The SAND domain of Deformed epidermal autoregulatory factor 1 from Drosophila melanogaster presented a polar surface rich in lysine and arginine. Such side chains are flexible and well hydrated, so a binder must replace the water it displaces with suitably placed partners. The binder here was an antibody Fv, and each design was made from, and compared with, the best one so far, called the parent. All structures and changes in binding were computed, and none was measured.

Target sequence: SENPSTQHNEVFQIRCKTTCAELYRSKLGSGGRGRCVKYKDKWHTPSEFEHVCGRGSSKDWKRSIKYGGKSLQSLIDEGTLT

Starting Fv: VH: EVQLVESGGGLVQPGGSLRLSCAASGFTFSIYQMNWVRQAPGKGLEWVGEIRHELLDYTTHYAESVKGRFTISRDDSKNSLYLQMNSLKTEDTAVYYCARDLSPYGGLSYYYYTIDPWGQGTTVTVSS VL: DIVMTQTPLSLSVTPGQPASISCKSSQSLQYGKDKSDLNWVLQKPGQSPQRLIYEGSNRFSGVPDRFSGSGSGTDFTLKISRVEAEDVGVYYCMQDEEYWTFGQGTKLEIK

Structure prediction before any mutation:
């Protein structure tokens, strides 16, 4: 159910290394394959954004991309991100 | 051979300006983010600022101590990095190094990048 | 800003003996699965800096295997298993998670 205390913004201000971008949660898609990361009017999948930021060798965008100091993986584990 | 060569240092009075250059060779300069680092006489290493590559729109960031006075730029067609230093202070006296960030497009591969190049540095002296 | 605290600030070591340098960051440096944005940089007397270790524990080619980096999160260690005369210089830890920040440096000397 929609409880006001559990409402989350559609757009997350995310970071990969020193680069900030916007994650649009509704565009994430199955397996994170959607072009949901907006950086300077360009759209990327999370994996593409990881590559642009120089983290592509990790092959783990969920841990390379952070929101509020927490990895996206941590947010998925706690149920904040699906 | 992978190389970075700094130039443009010299003696300048407080309040003056100086432009440093860093020439890169032996690697694909355009896919790397680049940094300036300085070392005052007898002191440790201090980060000055960064400039990102084209896919990150050449955005820059600076240490608080130089913000508003220093500007980093690059010219990928000339494999060159620049540091424009304005309103110089005696505290800016240092050897200046350019350095490659280990965040190339796609990510760093240990196998393909066997050395971490640093140039000899260029000396800036700000003195009355 | 991420603060890097390095200890000790100086070491005097008999050749052939081990050396250990500690580095602590004010924030976790972990990224990806098993990688940390932690580097070790050596500046030999009269020379430019050179990076020995990246991502916490990976040696650059040409760096002797007597140098090893370990640690994770906020606590990192550089060890030299058997110090040689060529190892003299100043060792800096450096984070590259959010911009760059260096520790204060550890001067290694031979006694």
């Amino acid at each position: 159910s929609e409880n006001p205390s559990t409402q989350h913004n559609e757009v997350f201000q995310i970071r990969c290394k020193t680069t900030c971008a916007e994650l649009y949660r509704s565009k994430l898609g199955s397996g994170g394959r959607g072009r949901c990361v907006k950086y300077k009017d360009k759209w990327h999948t999370p994996s593409e954004f990881e590559h642009v930021c120089g983290r592509g060798s990790s092959k783990d965008w969920k841990r390379s991309i952070k929101y509020g100091g927490k990895s996206l993986q941590s947010l998925i584990d706690e149920g904040t991100l699906t | 051979e992978v190389q970075l060569v700094e130039s443009g240092g010299g003696l300048v009075q407080p309040g003056g300006s100086l432009r440093l250059s860093c020439a890169a060779s032996g690697f694909t300069f355009s896919i790397y983010q680049m940094n300036w680092v300085r070392q005052a006489p007898g002191k440790g290493l201090e980060w000055v600022g960064e400039i990102r590559h084209e896919l990150l729109d050449y955005t820059t960031h600076y240490a608080e101590s130089v913000k508003g006075r220093f500007t980093i730029s690059r010219d990928d067609s000339k494999n060159s990095l620049y540091l424009q230093m304005n309103s110089l202070k005696t505290e800016d006296t240092a050897v200046y190094y350019c350095a490659r960030d280990l965040s190339p497009y796609g990510g760093l591969s240990y196998y393909y990048y066997t050395i971490d190049p640093w140039g000899q540095g260029t000396t800036v002296t700000v003195s009355s | 800003d991420i603060v890097m605290t390095q200890t000790p600030l100086s070491l005097s070591v008999t050749p052939g003996q081990p050396a250990s340098i500690s580095c602590k960051s004010s924030q976790s440096l972990q990224y990806g699965k098993d990688k940390s944005d932690l580097n070790w940089v050596l500046q030999k007397p009269g020379q430019s800096p050179q990076r020995l270790i990246y991502e916490g524990s990976n040696r650059f080619s040409g760096v002797p295997d007597r140098f090893s980096g370990s640690g994770s999160g906020t606590d990192f260690t550089l060890k030299i298993s058997r110090v040689e005369a060529e190892d003299v210089g100043v060792y800096y830890c450096m984070q590259d998670e959010e911009y760059w920040t260096f520790g204060q440096g550890t001067k290694l000397e031979i006694k």

Residues were numbered sequentially along each chain, not by an antibody scheme. Those marked heavy-chain or light-chain belong to the Fv, and the rest to the target.

The design with heavy-chain D101->Q, in CDR-H3, was predicted to bind worse than the parent. The mutation replaced a carboxylate with a neutral amide, plausibly a loss against a basic surface. Neither Fv could be placed reliably on the target, so no specific contact could be blamed.

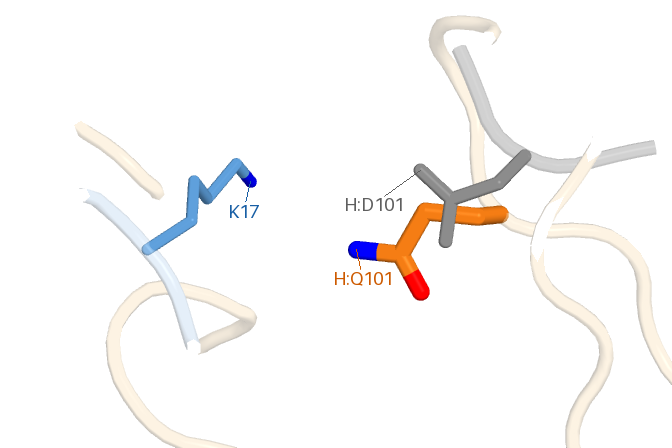
Heavy-chain D101->Q is shown near target K17, with the old side chain gray, the new one orange and the target blue. Throughout, dashed lines are the polar contacts of just the one model drawn; the discussion ignores those that don't recur across predictions.

Carrying light-chain K35->G in CDR-L1, the Fv fell short of the parent in predicted binding. Glycine removed a positive charge and allowed more backbone freedom, but the binding mode was uncertain before and after, leaving the cause open.

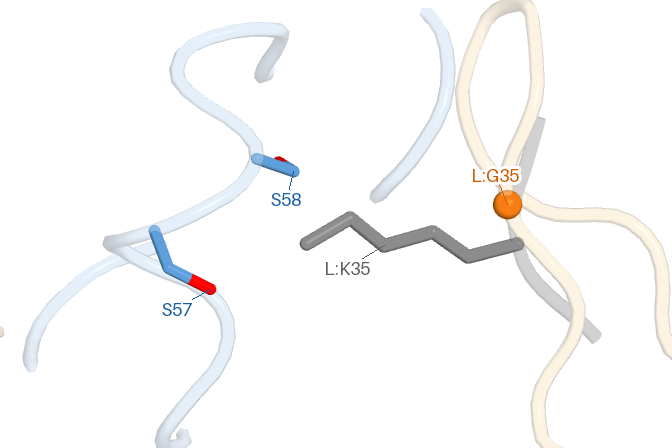
Light-chain K35->G is shown with target S57 and S58.

Heavy-chain L56->W (CDR-H2) and P104->S (CDR-H3) were evaluated with light-chain Y31->Q (CDR-L1) and E97->Q (CDR-L3), and the prediction was unfavorable. The set added one aromatic side chain and removed another, along with a proline and an acid. No dependable complex emerged, and the effects could not be separated.

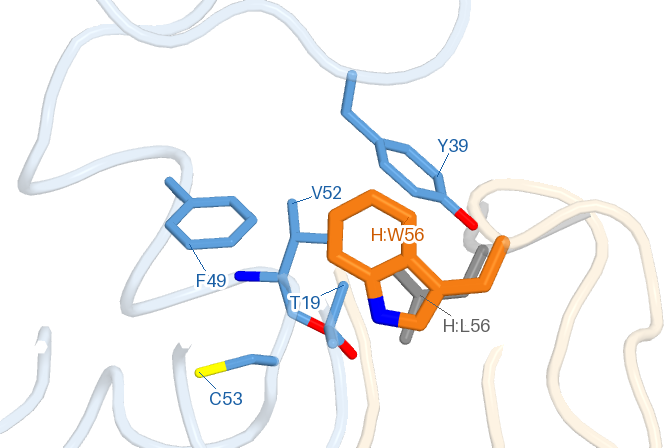
Heavy-chain L56->W is shown with target T19, Y39, F49, V52 and C53.

Against the target, the light-chain E97->Y design was computed to perform worse than the parent. Its orientation remained unresolved. As with heavy-chain D101->Q, an acid had been lost, which may have reduced attraction to the target's basic residues.

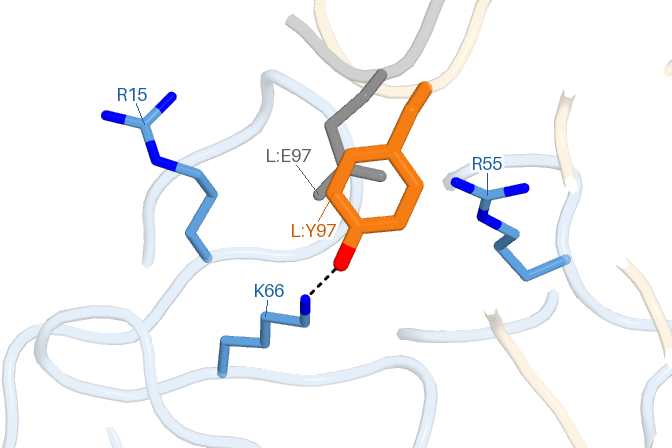
Light-chain E97->Y is shown with target R15, R55 and K66.

With light-chain Q30->D in CDR-L1, the Fv roughly matched the parent in predicted binding. The parent had no trustworthy contacts for comparison, whereas the aspartate hydrogen-bonded to K66 through its backbone. That bond did not involve the new charge, and the mutation was not kept.

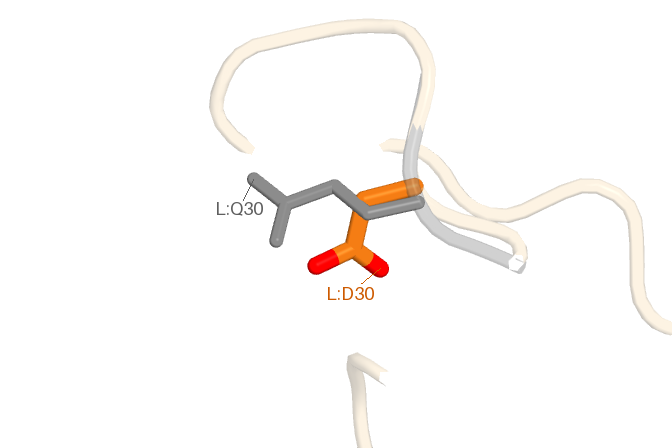
Light-chain Q30->D is shown with no target residue close enough to draw.

The computed effect of heavy-chain E50->S, in CDR-H2, was neutral. Exchanging the acid for a small hydroxyl left the binding geometry undefined, and the starting Fv remained the parent.

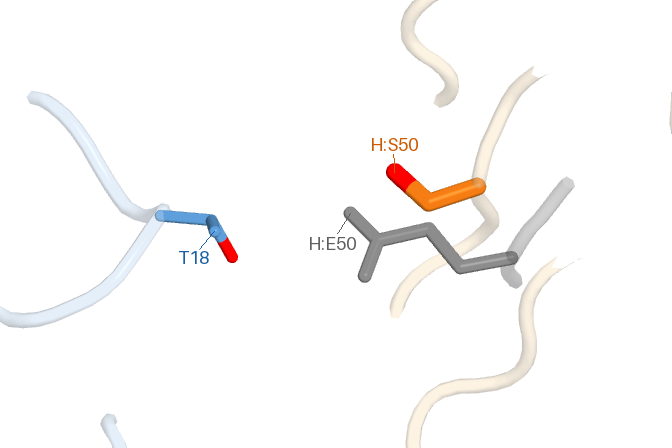
Heavy-chain E50->S is shown with target T18.

The heavy-chain R52->Q design was predicted to bind far better than the parent. Where the arginine version had no settled placement, the glutamine in CDR-H2 formed a hydrogen bond to T18. A long cation was probably ill suited to this basic surface, while a shorter, neutral amide could pair with threonine without repulsion. This design became the parent.

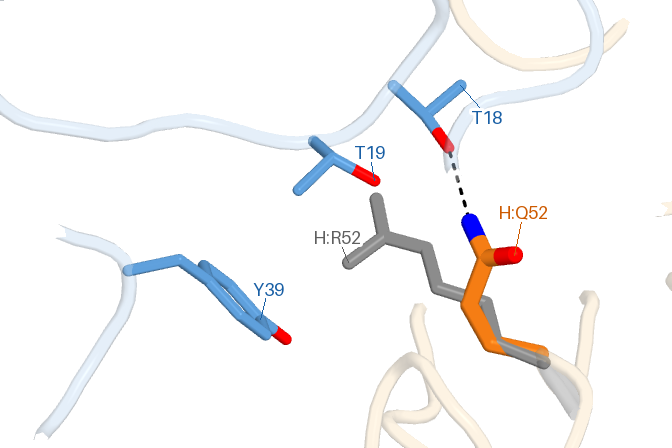
Heavy-chain R52->Q is shown with target T18, T19 and Y39.

An Fv bearing heavy-chain P104->N was on par with the new parent in modelled binding. Proline had only grazed G54, and asparagine only grazed H51 and G54. Nearby, heavy-chain S103 and Y105 traded packing for hydrogen bonds to K17 and H51, respectively. The exchanges apparently balanced, and the parent was retained.

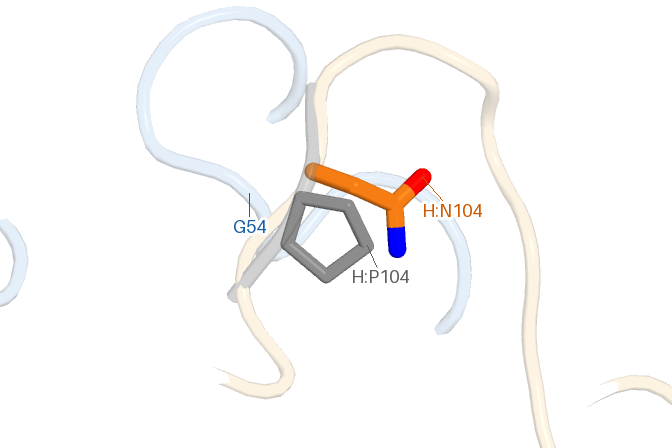
Heavy-chain P104->N is shown with target G54.

For heavy-chain G106->N, in CDR-H3, the prediction was unfavorable. Glycine had formed backbone-to-backbone hydrogen bonds with H51, G56 and S57, whereas asparagine held no lasting contact. Heavy-chain E50 and Q52 also lost their bonds to T18, although other contacts formed. The absence of a side chain probably let this loop lie against the target's main chain.

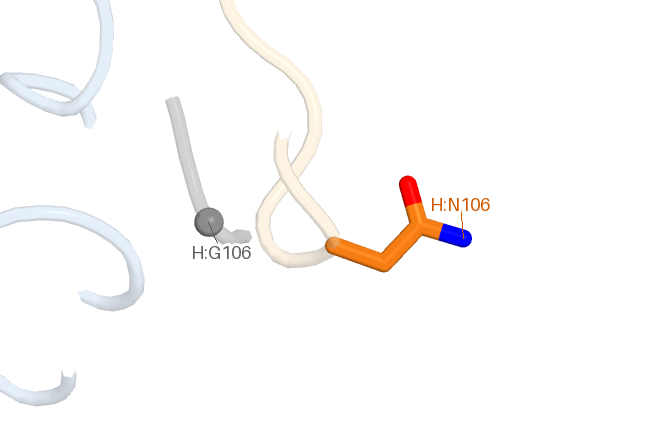
Heavy-chain G106->N is shown with the old binder overlaid on the new pose and no target residue close enough to draw.

The light-chain K35->N design performed about as well as the parent in the calculation and was not adopted. Lysine and asparagine both rested against S58, suggesting that this contact needed neither the charge nor the full length of lysine.

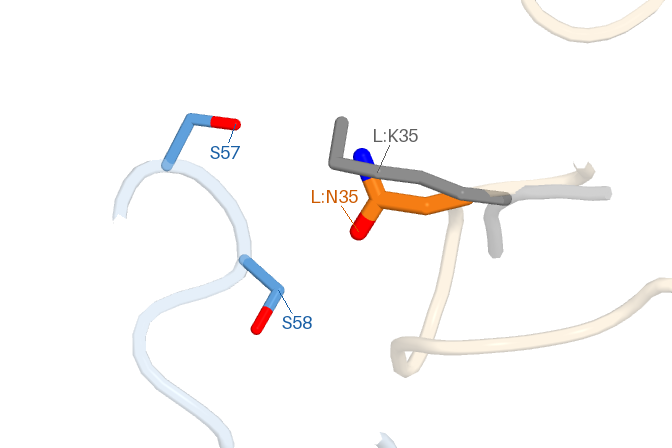
Light-chain K35->N is shown with target S57 and S58.

With light-chain Y31->F, the Fv underperformed the parent in predicted binding. The ring still lay against R55 and now also reached S58, so the local contacts did not explain the cost of deleting the hydroxyl. A wider shift may have contributed, since heavy-chain T59 lost its hydrogen bond to Y39 and CDR-H3 lost packing against K17 and H51, despite gains elsewhere.

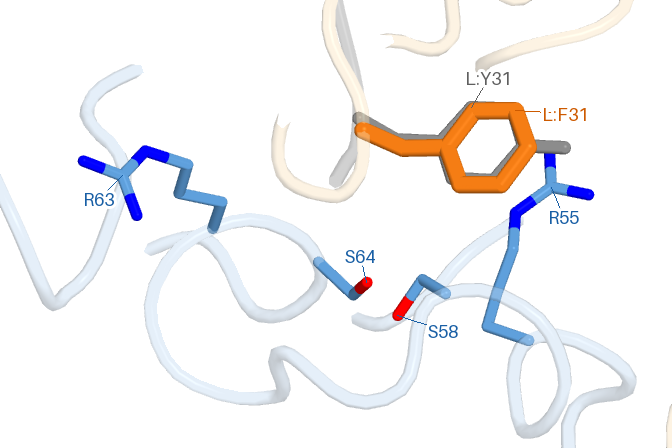
Light-chain Y31->F is shown with target R55, S58, R63 and S64.

Heavy-chain E50->A, H53->W and D57->W, all in CDR-H2, were assessed with light-chain Y99->H in CDR-L3, and the computed effect was unfavorable. Alanine gave up the glutamate's hydrogen bond and packing with T18. The other replacements preserved their respective contacts with the V52 backbone, K40 and T18, but heavy-chain D101 lost its salt bridge to K17. These polar losses may have mattered, although no single mutation could be held responsible.

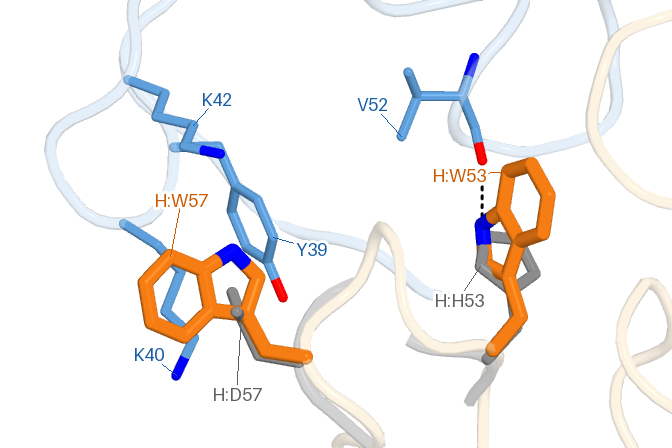
Heavy-chain D57->W and H53->W are shown with target Y39, K40, K42 and V52.

The design with light-chain D37->Q, in CDR-L1, was predicted to bind on par with the parent and was set aside. A salt bridge to R55 gave way to simple packing against that arginine. New hydrogen bonds, from heavy-chain Q33 to the C53 backbone and heavy-chain Q52 to T19, may have offset this and other losses.

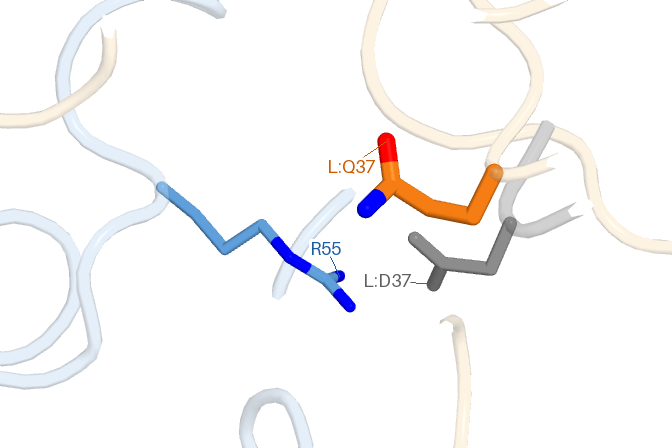
Light-chain D37->Q is shown with target R55.

Carrying light-chain E98->Y in CDR-L3, the Fv outperformed the parent in predicted binding. Glutamate had lain against R15 without forming a salt bridge, and tyrosine covered both R15 and T18. A broad ring probably suited the flat guanidinium and the threonine methyl group better than an unpaired acid did. Heavy-chain D57 also gained a salt bridge to K40, and this design became the parent.

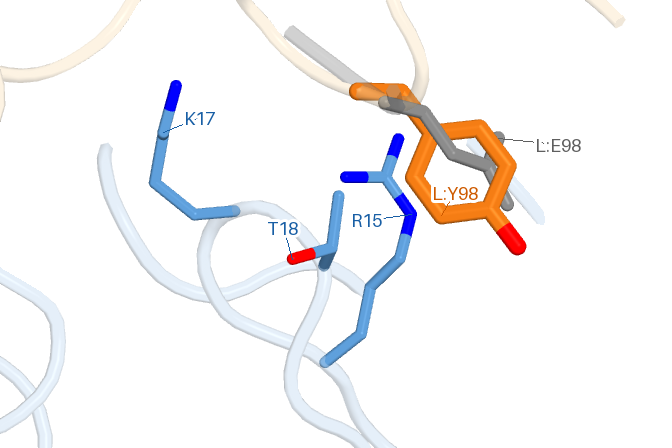
Light-chain E98->Y is shown with target R15, K17 and T18.

Heavy-chain S103->N, in CDR-H3, was computed to be neutral and was not carried forward. Asparagine kept serine's packing against G54 and added a hydrogen bond to its backbone. Among other shifts, heavy-chain Q52 lost its bond to T18, which may have cancelled the gain.

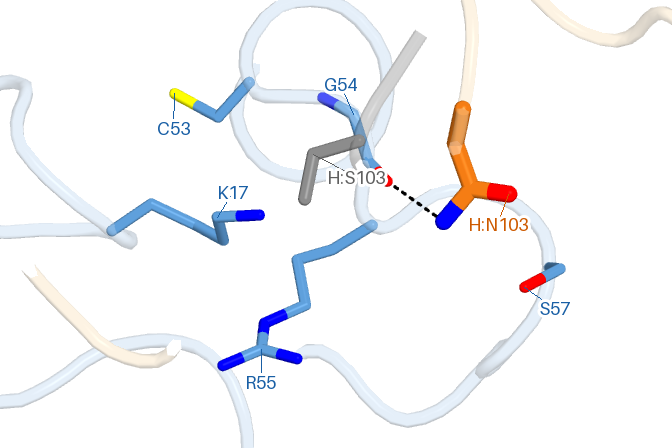
Heavy-chain S103->N is shown with target K17, C53, G54, R55 and S57.

The design combining heavy-chain D101->G, S103->N and Y105->R in CDR-H3 with light-chain Y98->L was predicted to bind far worse than the parent. Glycine abolished the salt bridge to K17, and arginine only brushed H51 and V52, where tyrosine had packed. Asparagine again bonded to the G54 backbone, and leucine still met R15 and T18. The glycine and arginine, which both made the loop more positive, were the likeliest causes, though neither was tested alone.

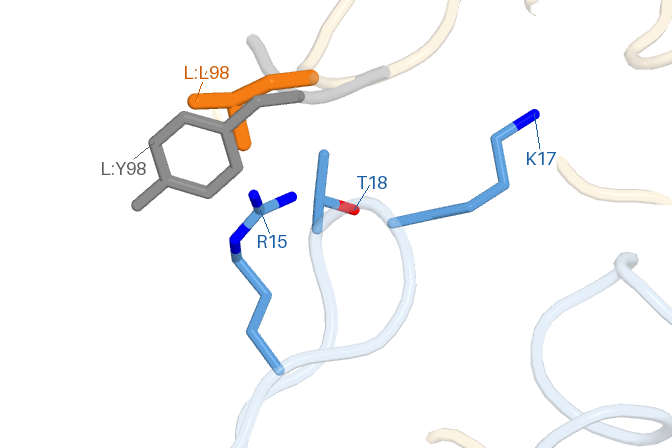
Light-chain Y98->L is shown with target R15, K17 and T18.

An Fv with heavy-chain G106->H trailed the parent in modelled binding. The glycine's main-chain hydrogen bond with H51 disappeared, and histidine found no stable partner. Contacts gained elsewhere evidently did not compensate. Together with the asparagine result, this suggested that the position had little room for a side chain or needed a conformation favored by glycine.

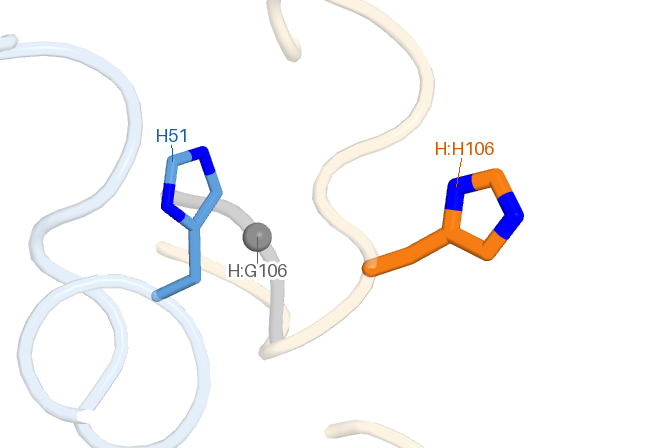
Heavy-chain G106->H is shown with target H51.

Heavy-chain G106->H and L108->S were evaluated with light-chain Q27->L and Y98->E, and the prediction was strongly unfavorable. Histidine again forfeited the H51 bond, and serine lost the leucine's faint CDR-H3 contact with G54 and S57. Glutamate kept R15 but no longer reached T18, while light-chain position 27, in CDR-L1, had no persistent contact in either form. The large drop was consistent with adding a harmful mutation to the reversal of a helpful one, though the other two may have contributed.

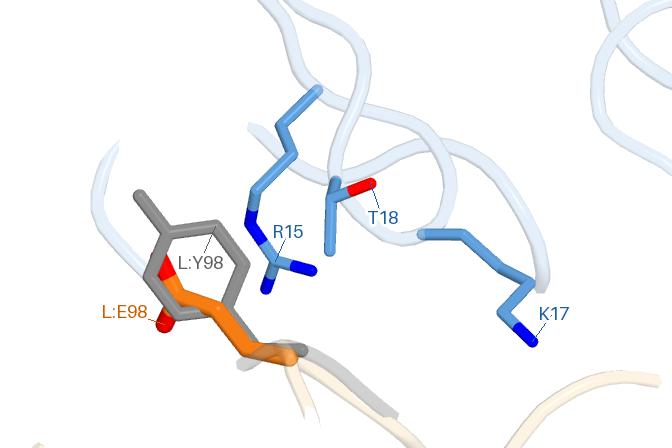
Light-chain Y98->E is shown with target R15, K17 and T18.

The design combining heavy-chain P104->N and I115->T in CDR-H3 with light-chain Q30->L and D34->G in CDR-L1 was predicted to bind slightly better than the parent, and all four mutations were kept. Asparagine skimmed H51 as well as G54, and leucine preserved the glutamine's backbone bond to K66. The other two positions made no sustained contact before or after. The backbone bond to H51 passed from heavy-chain G106 to heavy-chain Y105. These small changes did not clearly explain the gain.

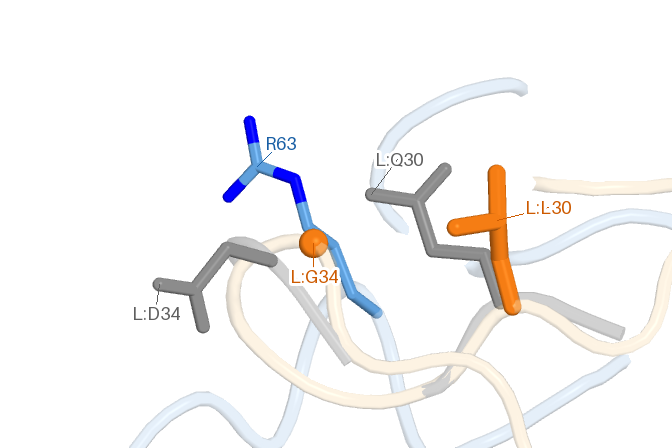
Light-chain Q30->L and D34->G are shown with target R63.

That design was the best overall, with a confidently modelled interface and far better predicted binding than the starting Fv. It carried heavy-chain R52->Q, P104->N and I115->T, and light-chain Q30->L, D34->G and E98->Y.

Final Fv: VH: EVQLVESGGGLVQPGGSLRLSCAASGFTFSIYQMNWVRQAPGKGLEWVGEIQHELLDYTTHYAESVKGRFTISRDDSKNSLYLQMNSLKTEDTAVYYCARDLSNYGGLSYYYYTTDPWGQGTTVTVSS VL: DIVMTQTPLSLSVTPGQPASISCKSSQSLLYGKGKSDLNWVLQKPGQSPQRLIYEGSNRFSGVPDRFSGSGSGTDFTLKISRVEAEDVGVYYCMQDEYYWTFGQGTKLEIK

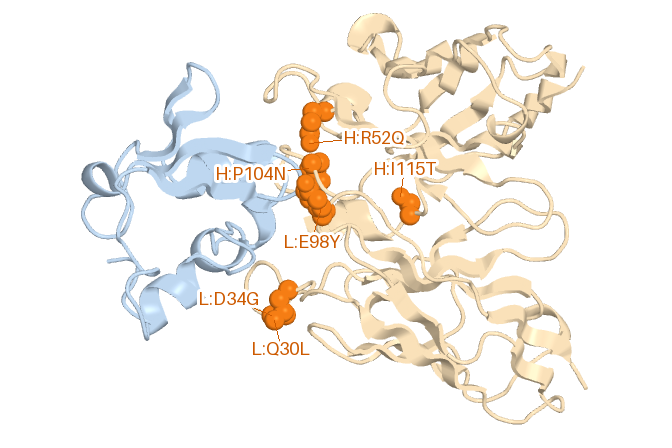
The whole final complex is shown with the target pale blue, the binder pale orange and side chains that differ from the start as orange spheres.

Overall, the predictions favored a binder that met the target's basic residues with acids and surrounded T18 with hydrogen-bonding and aromatic side chains. The clearest gains came from a neutral amide at heavy-chain position 52 and a tyrosine at light-chain position 98, joined around T18 by heavy-chain E50 and H61 and light-chain Y99. Salt bridges linked heavy-chain D101 to K17, heavy-chain D57 to K40 and K42, and light-chain E97 to R15 and K66. Light-chain D37 paired with R55 but tolerated glutamine, so not every acid was needed. Heavy-chain L55 and L56 supplied nonpolar contact around V52, while the tyrosines at heavy-chain position 105 and light-chain position 31 lay against H51 and R55, respectively.

The predictions disfavored arginine at heavy-chain position 52, removal of the acids at heavy-chain position 101 and light-chain position 97, phenylalanine at light-chain position 31 and glycine at light-chain position 35. At heavy-chain position 106, glycine was preferred over both larger residues tried, probably because it let CDR-H3 approach the target's backbone. An added charge or hydrogen bond did not by itself ensure better predicted binding, and its value appeared to depend on what the rest of the interface retained.